# Reading the interface of a minibinder against an oxidase-domain protein

The target is an Actinomycetes protein containing a putative pyridoxamine 5'-phosphate oxidase domain. Its binding site draws on helices, strands and loops, and mixes charged side chains with nonpolar ones. The binder is a helical miniprotein of 76 residues. All structures and outcomes described here are computed, not measured.

Target sequence: MYEPGSTPTSERAADMTLSAEDTAFIEKNPTAAMITLAADGPTKAARVIVAILGGRLWSAGTVDRARTRRLLRDPRSTLFVFEQGHGYRSLETTVTILDGPAGTDANVRLFRKIRGRPAGPIEFFGTEYDEEAFRSAMIADGRIVYEFNVLRSSGVDHVLTEAPTLDARSQHRS

Starting binder sequence: SEKRKKIAEEIISLLKEHLTPEEVKEILAEAKAATVAEDGGDGPVSPIPLKNVARDFVKKNYGADNELVKLLKKIV

Backbone model:
């Protein structure tokens, strides 16, 4: 057992750090299916946008989204991220909900990241807000942030297609 | 949650005061679709998306100087 305070194995590398490859894939393909668990059995999927900020994986929500209520009961969520090609990531997570002042601050950072605008006004549903007005809108809208604590990552990048193997076959024939 | 619901109801009431029932239904449908596209449709349309979709509808159909645009801005 590793010493207390830095025992990631006992804490479960449960908050495993995303690899550089996982990070790059998610940043290139930020649209995800966010899967949560209903009490009566079925899984539920919602289309979300995800972002990585300082190694933390976030997405937006509101207090009244059905997925928020599901997460308050059962914090498990799988994110499924995929590209137009064959690559994908399946991320098994648990979710911490950032609300109140921390949630508002997180929403500012999240939307700046999603919109690619680190300073100045923030666009929200077709309207440009200065930061103070944006914070007021987040509060009025009951906005929160989902913070995904990744337990397991699986998937592939562009799986080898038959086109790349043609080059290898050509070399052998020569 | 109840505060959010009251704000949304205030917006809808204002829209009904100034627009036809068909226009109000169209705005509500657009706001729902925009919400689904942005962060999923597994709950009620929240007030800020509703306000912004309504404002854009009014600007498009009645012009940016329309009184309803100004009234919508006053709703937090």
């Amino acid at each position: 057992m590793y010493e207390p305070g830095s025992t990631p194995t006992s804490e479960r590398a449960a908050d495993m750090t995303l690899s550089a490859e996982d990070t790059a894939f998610i940043e290139k393909n930020p649209t995800a299916a966010m899967i949560t668990l209903a009490a009566d059995g079925p899984t539920k999927a919602a289309r979300v946008i995800v972002a990585i900020l300082g190694g933390r994986l976030w997405s937006a929500g509101t207090v009244d989204r059905a997925r928020t209520r599901r997460l308050l009961r059962d914090p498990r969520s799988t994110l499924f991220v995929f590209e137009q090609g064959h690559g994908y990531r399946s991320l098994e997570t648990t979710v911490t909900i950032l609300d109140g002042p921390a949630g508002t601050d997180a929403n500012v950072r999240l939307f700046r990241k999603i919109r690619g605008r680190p300073a100045g006004p923030i666009e929200f549903f077709g309207t440009e807000y200065d930061e103070e007005a944006f914070r007021s809108a987040m509060i009025a809208d009951g906005r929160i942030v989902y913070e995904f604590n990744v337990l397991r990552s699986s998937g592939v990048d562009h799986v080898l297609t038959e086109a790349p193997t043609l080059d290898a076959r050509s070399q052998h024939r020569s | 949650s109840e505060k959010r619901k009251k704000i949304a109801e205030e917006i809808i009431s204002l829209l009904k005061e100034h627009l036809t029932p068909e226009e109000v239904k169209e705005i509500l449908a657009e706001a729902k679709a925009a919400t689904v596209a942005e962060d999923g449709g597994d709950g009620p349309v929240s007030p800020i998306p509703l306000k912004n979709v309504a404002r854009d509808f009014v600007k498009k159909n009645y012009g940016a100087d329309n009184e309803l645009v100004k009234l919508l801005k006053k709703i937090v």

Each variant mutates the binder, beginning from the best design so far, and is compared with that design. Mutations carry forward only when the variant ranks better.

## 1. R55→K

Can lysine replace arginine in the binder's third helix? R55→K ranks far worse. The arginine only grazes target T127, yet the lysine variant cannot be placed reliably on the target. So slight a contact does not explain so large a drop.

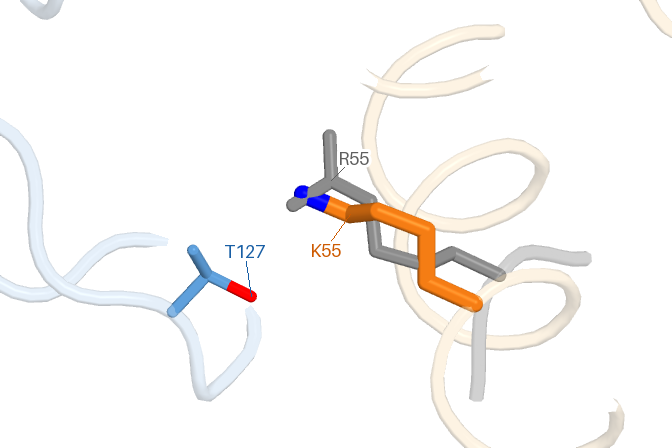
R55→K beside target T127, with the old side chain in gray, the new one in orange and the target in blue. Dashes in these pictures mark polar contacts in a single prediction; a bond that most other predictions lack is treated as absent in the text.

## 2. I48→V

What does trimming one carbon from a third-helix side chain do? I48→V makes a far poorer predicted binder, with no dependable pose. I48 rests against target F124, A137, A140 and D141, and its backbone hydrogen-bonds to D141. Valine is also nonpolar and branched, but may be too short to fill this space.

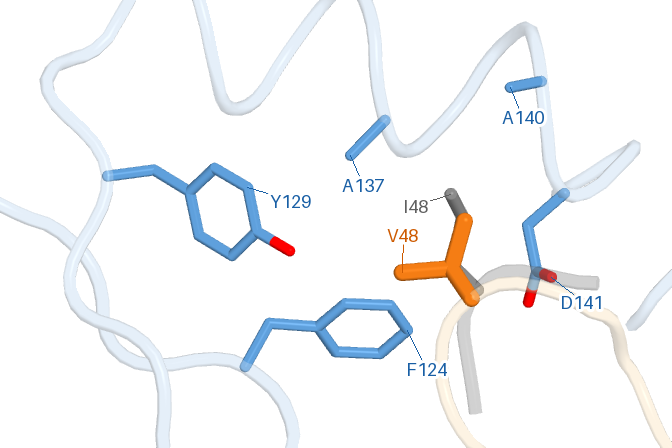
I48→V among target F124, Y129, A137, A140 and D141.

## 3. R4→K

Does one positive side chain serve as well as another in the first helix? R4→K comes out far behind in the prediction, and its placement is uncertain. R4 forms a salt bridge with target D64, lies against G142 and hydrogen-bonds to the D141 backbone. Lysine keeps the charge but lacks arginine's broad, flat tip, which probably helps engage several partners together.

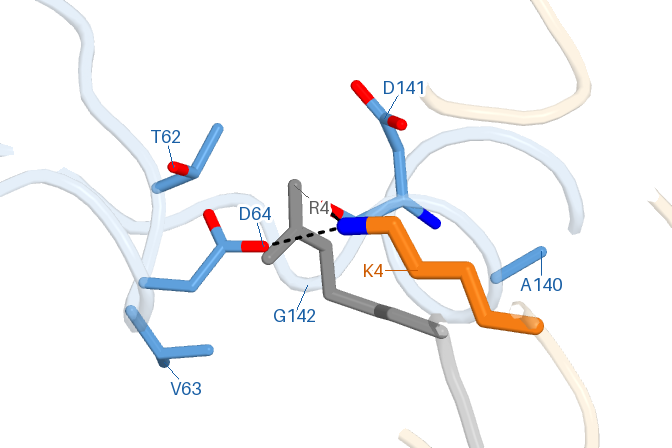
R4→K near target D64, D141 and G142.

## 4. D39→N

How does the second helix take a swap from acid to amide? With D39→N the design ranks far worse and has no trustworthy pose. D39 forms salt bridges with target R65 and R143. Asparagine has nearly the same shape but is neutral, which points to the lost charge as a likely cause.

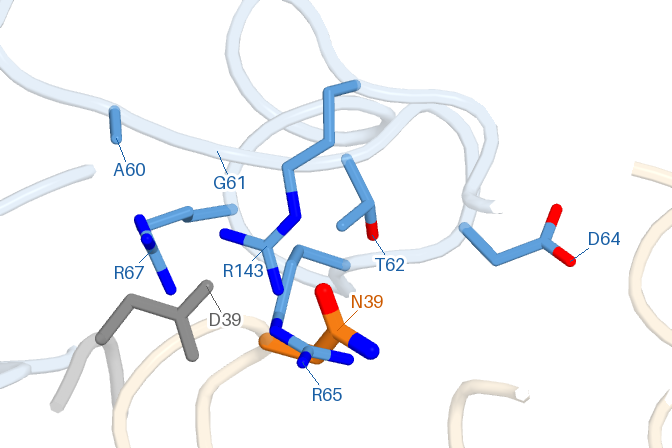
D39→N laid onto the earlier design's pose, near target R65, R67 and R143.

## 5. E38→F

What if the neighboring acid becomes aromatic? E38→F is a far better predicted binder and becomes the best design so far. The glutamate pairs with target R115 and touches F125. Phenylalanine gives up that salt bridge and settles against target F111, I114 and F125. Covering this nonpolar patch appears to outweigh both the charge pair and some contacts lost by binder R4 and D42.

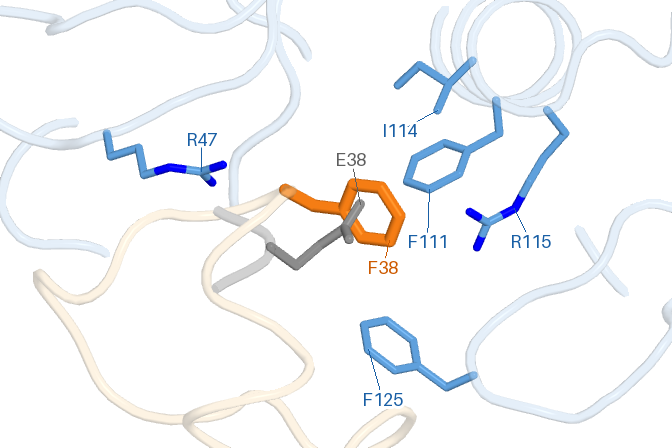
E38→F with target F111, I114, R115 and F125.

## 6. S46→N

Is there room for asparagine in the loop before the third helix? S46→N ranks far worse. Serine's hydroxyl hydrogen-bonds to target D141 and R143, whereas the variant finds no convincing position. Asparagine can also form hydrogen bonds, but its longer amide may not fit where a compact hydroxyl does.

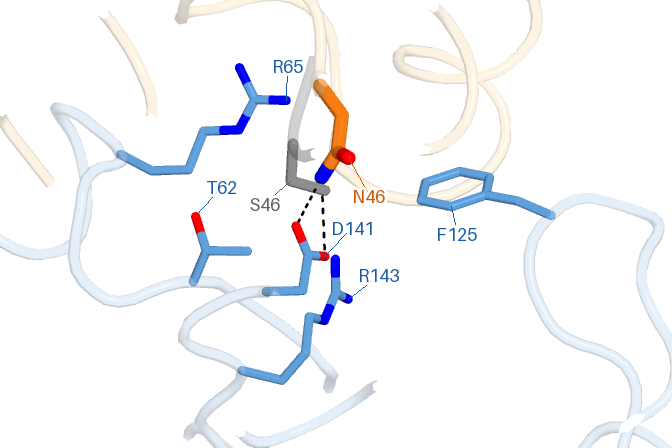
S46→N near target T62, R65, D141 and R143.

## 7. D39→F

How does another phenylalanine fare next to binder F38? D39→F is a poorer predicted binder. The ring lies against target A60, F111, F124, F125 and R143, but the salt bridges to R65 and R143 disappear, as does binder S46's hydrogen bond to target D141. The new packing may partly repay the missing charge, which would explain a milder drop than with asparagine.

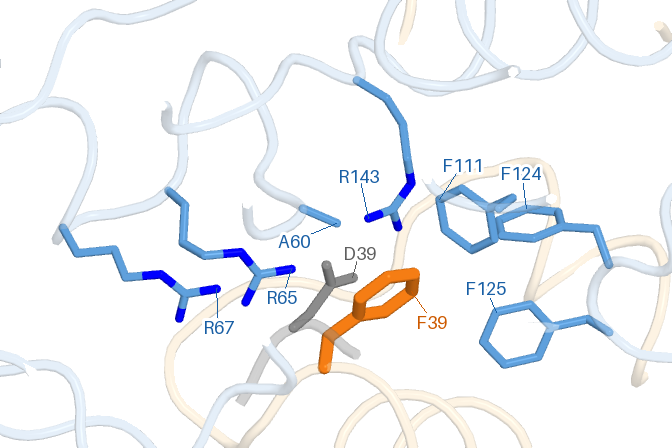
D39→F among target A60, R65, F111, F124, F125 and R143.

## 8. I48→Q/P49→K

What happens when the start of the third helix turns polar? I48→Q/P49→K falls far behind in the prediction and lacks a reliable pose. I48 and P49 both touch target F124, with I48 also reaching A137 and A140, and P49 reaching F125. Glutamine and lysine probably suit this nonpolar surface poorly, though their effects cannot be separated.

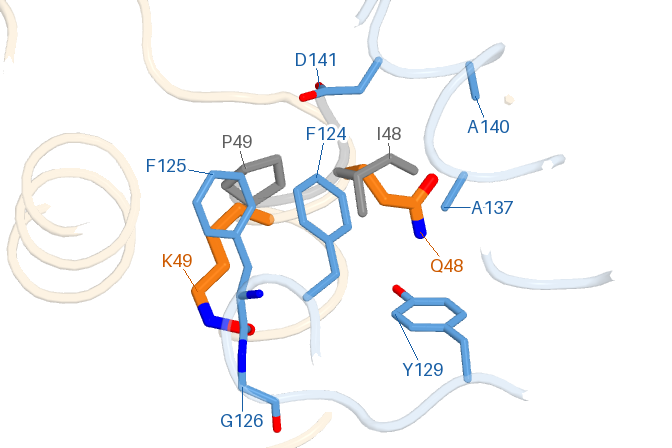
I48→Q/P49→K near target F124, F125, A137, A140 and D141.

## 9. F38→P

Can proline's ring stand in for phenylalanine's in the second helix? F38→P ranks far worse, leaving the binder's position unresolved. Proline is probably too compact to cover target F111, I114 and F125 as F38 does. It also lacks the backbone NH used in helical hydrogen bonds and may distort this segment.

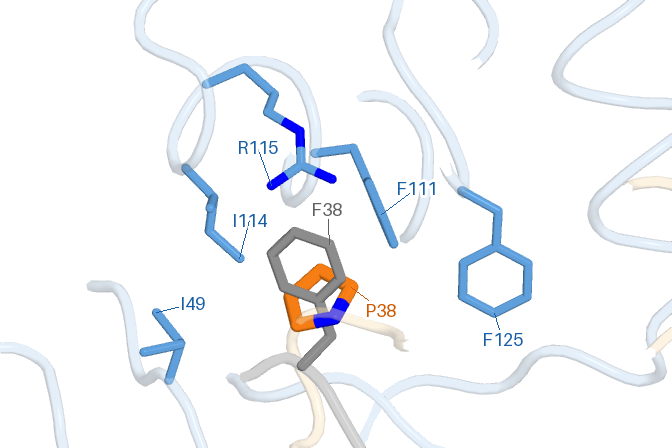
F38→P with target F111, I114 and F125.

## 10. A34→P

What about proline a turn earlier in that helix? A34→P makes a far poorer predicted binder. Alanine touches target F125, while proline meets R47 instead, and binder V36 and A37 move onto F125. Binder D42 loses its salt bridge with target R65, and binder I48 parts from target A137. These scattered changes suggest that proline shifts how the binder sits.

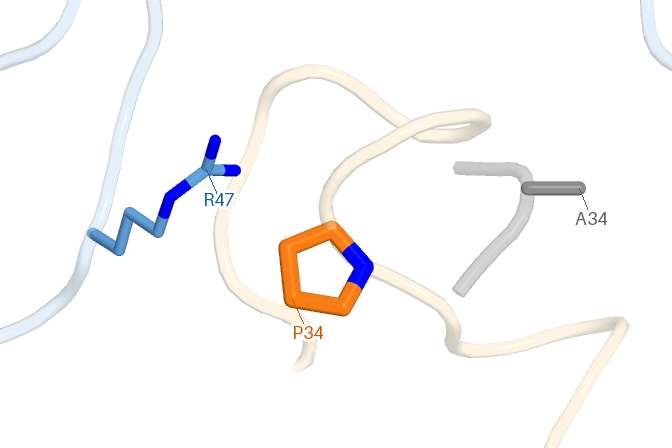
A34→P beside target R47, with the old binder laid onto the new pose.

## 11. A37→D/D56→A

What comes of adding an acid to the second helix and removing one from the third? A37→D/D56→A comes out ahead in the prediction, and both mutations join F38 in the best design so far. A37 only brushes target R47 and I49, whereas aspartate lies along R47, V48 and I49 and forms a salt bridge with R47. D56 skims target F125 and G126, and its replacement makes no lasting contact. The new charge pair is a plausible reason for the gain, but neither mutation is tested alone.

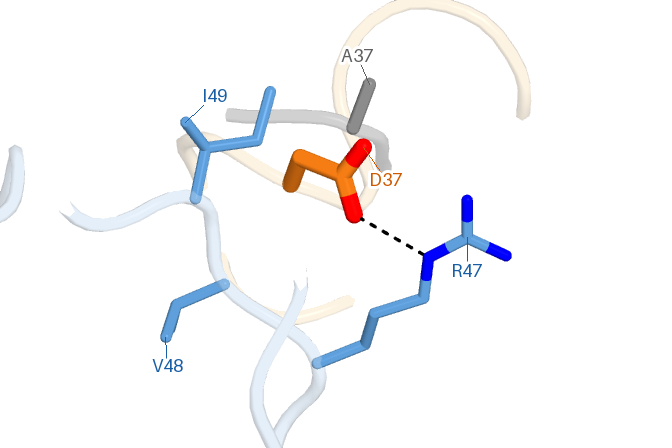
A37→D alongside target R47, V48 and I49.

## 12. F38→I/V76→R

How does isoleucine fare at position 38, with arginine at the chain's end? F38→I/V76→R ranks about the same and is not kept. Isoleucine preserves the contacts with target F111 and F125, although the backbone hydrogen bond to R143 goes. V76 touches target A140, while arginine finds no consistent partner. Position 38 seems able to work without an aromatic ring, though the mutations could offset each other.

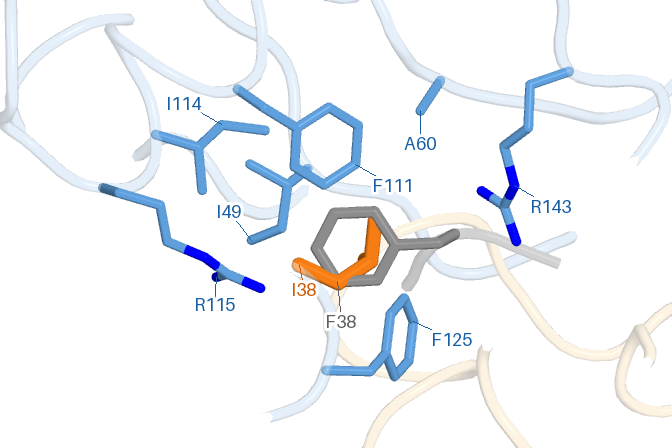
F38→I among target F111, I114, F125 and R143.

## 13. A34→S/S46→T

Do an extra hydroxyl in the second helix and an extra methyl in the loop matter? A34→S/S46→T comes out roughly level in the prediction, so neither carries forward. Serine touches target F125 just as alanine does. Threonine hydrogen-bonds to target D141 and R143, which S46 only skirts in the best design so far, but binder D37 packs less against target R47. Small side chains appear to be tolerated at both positions.

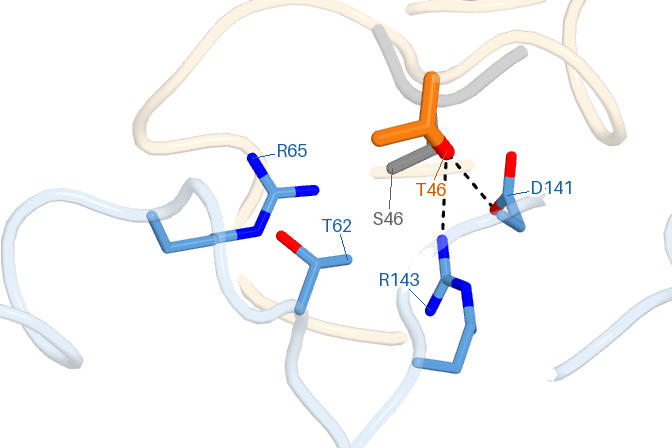
S46→T near target T62, R65, D141 and R143.

## 14. V53→M

What does a longer nonpolar side chain do in the third helix? V53→M ranks better and becomes the best design so far. Valine hardly reaches target F125, while flexible methionine lies against the ring. Binder D37 also gains a backbone hydrogen bond with target I49, and binder S46 regains its bond to target D141, although binder R4 loses its own. Fuller coverage of F125 is the likely benefit.

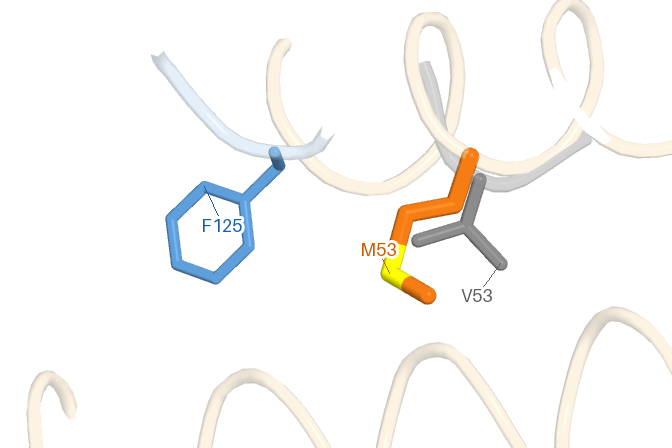
V53→M beside target F125.

## 15. F38→M/N52→E

How does methionine at position 38 combine with glutamate in the third helix? F38→M/N52→E is a far poorer predicted binder. Methionine still touches target F111, I114 and F125, but the backbone hydrogen bonds to R67 and R143 are gone. Glutamate keeps N52's hydrogen bonds to target T127 and Y129 but loses the one to the F124 backbone, presumably because it has no amide to donate it. Either mutation, or both, could be responsible.

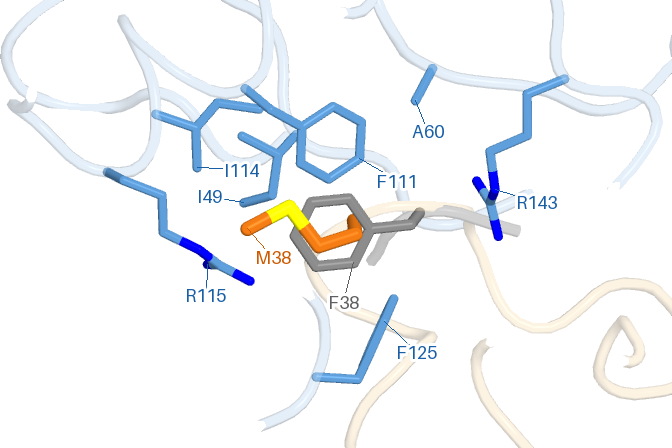
F38→M among target F111, I114, F125 and R143.

## What this target wants from a binder

The best design overall is variant 14, which carries A37→D/E38→F/V53→M/D56→A. It ranks far better than the start, and its interface is predicted with confidence.

Final binder sequence: SEKRKKIAEEIISLLKEHLTPEEVKEILAEAKAATVDFDGGDGPVSPIPLKNMARAFVKKNYGADNELVKLLKKIV

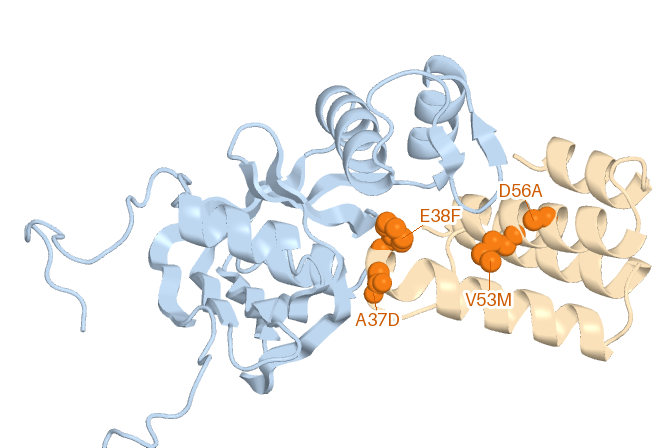
The whole final complex, with the target in pale blue, the binder in pale orange and the side chains that differ from the start as orange spheres.

The predictions favor nonpolar cover for the target's aromatic surface. Binder position 38 wants a sizeable hydrophobic side chain against target F111, I114 and F125, with phenylalanine best supported and isoleucine a possible alternative. Binder A34, T35, P49 and M53 also gather around target F125, with methionine preferred to valine at 53. Isoleucine at 48 fits against target F124, A140 and D141.

Around this core, the predictions favor matched charges and well-placed hydrogen bonds. Binder D39 pairs with target R65 and R143, binder D37 with target R47, and binder R4 with target D64. A small hydroxyl side chain at 46 reaches target D141, and asparagine at 52 links to target T127, Y129 and the F124 backbone.

They disfavor proline at binder positions 34 and 38, loss of the charge at 39, asparagine at 46, and the combinations I48→Q/P49→K and F38→M/N52→E. Even conservative swaps call for care, since R4→K, I48→V and R55→K each give a far poorer predicted binder.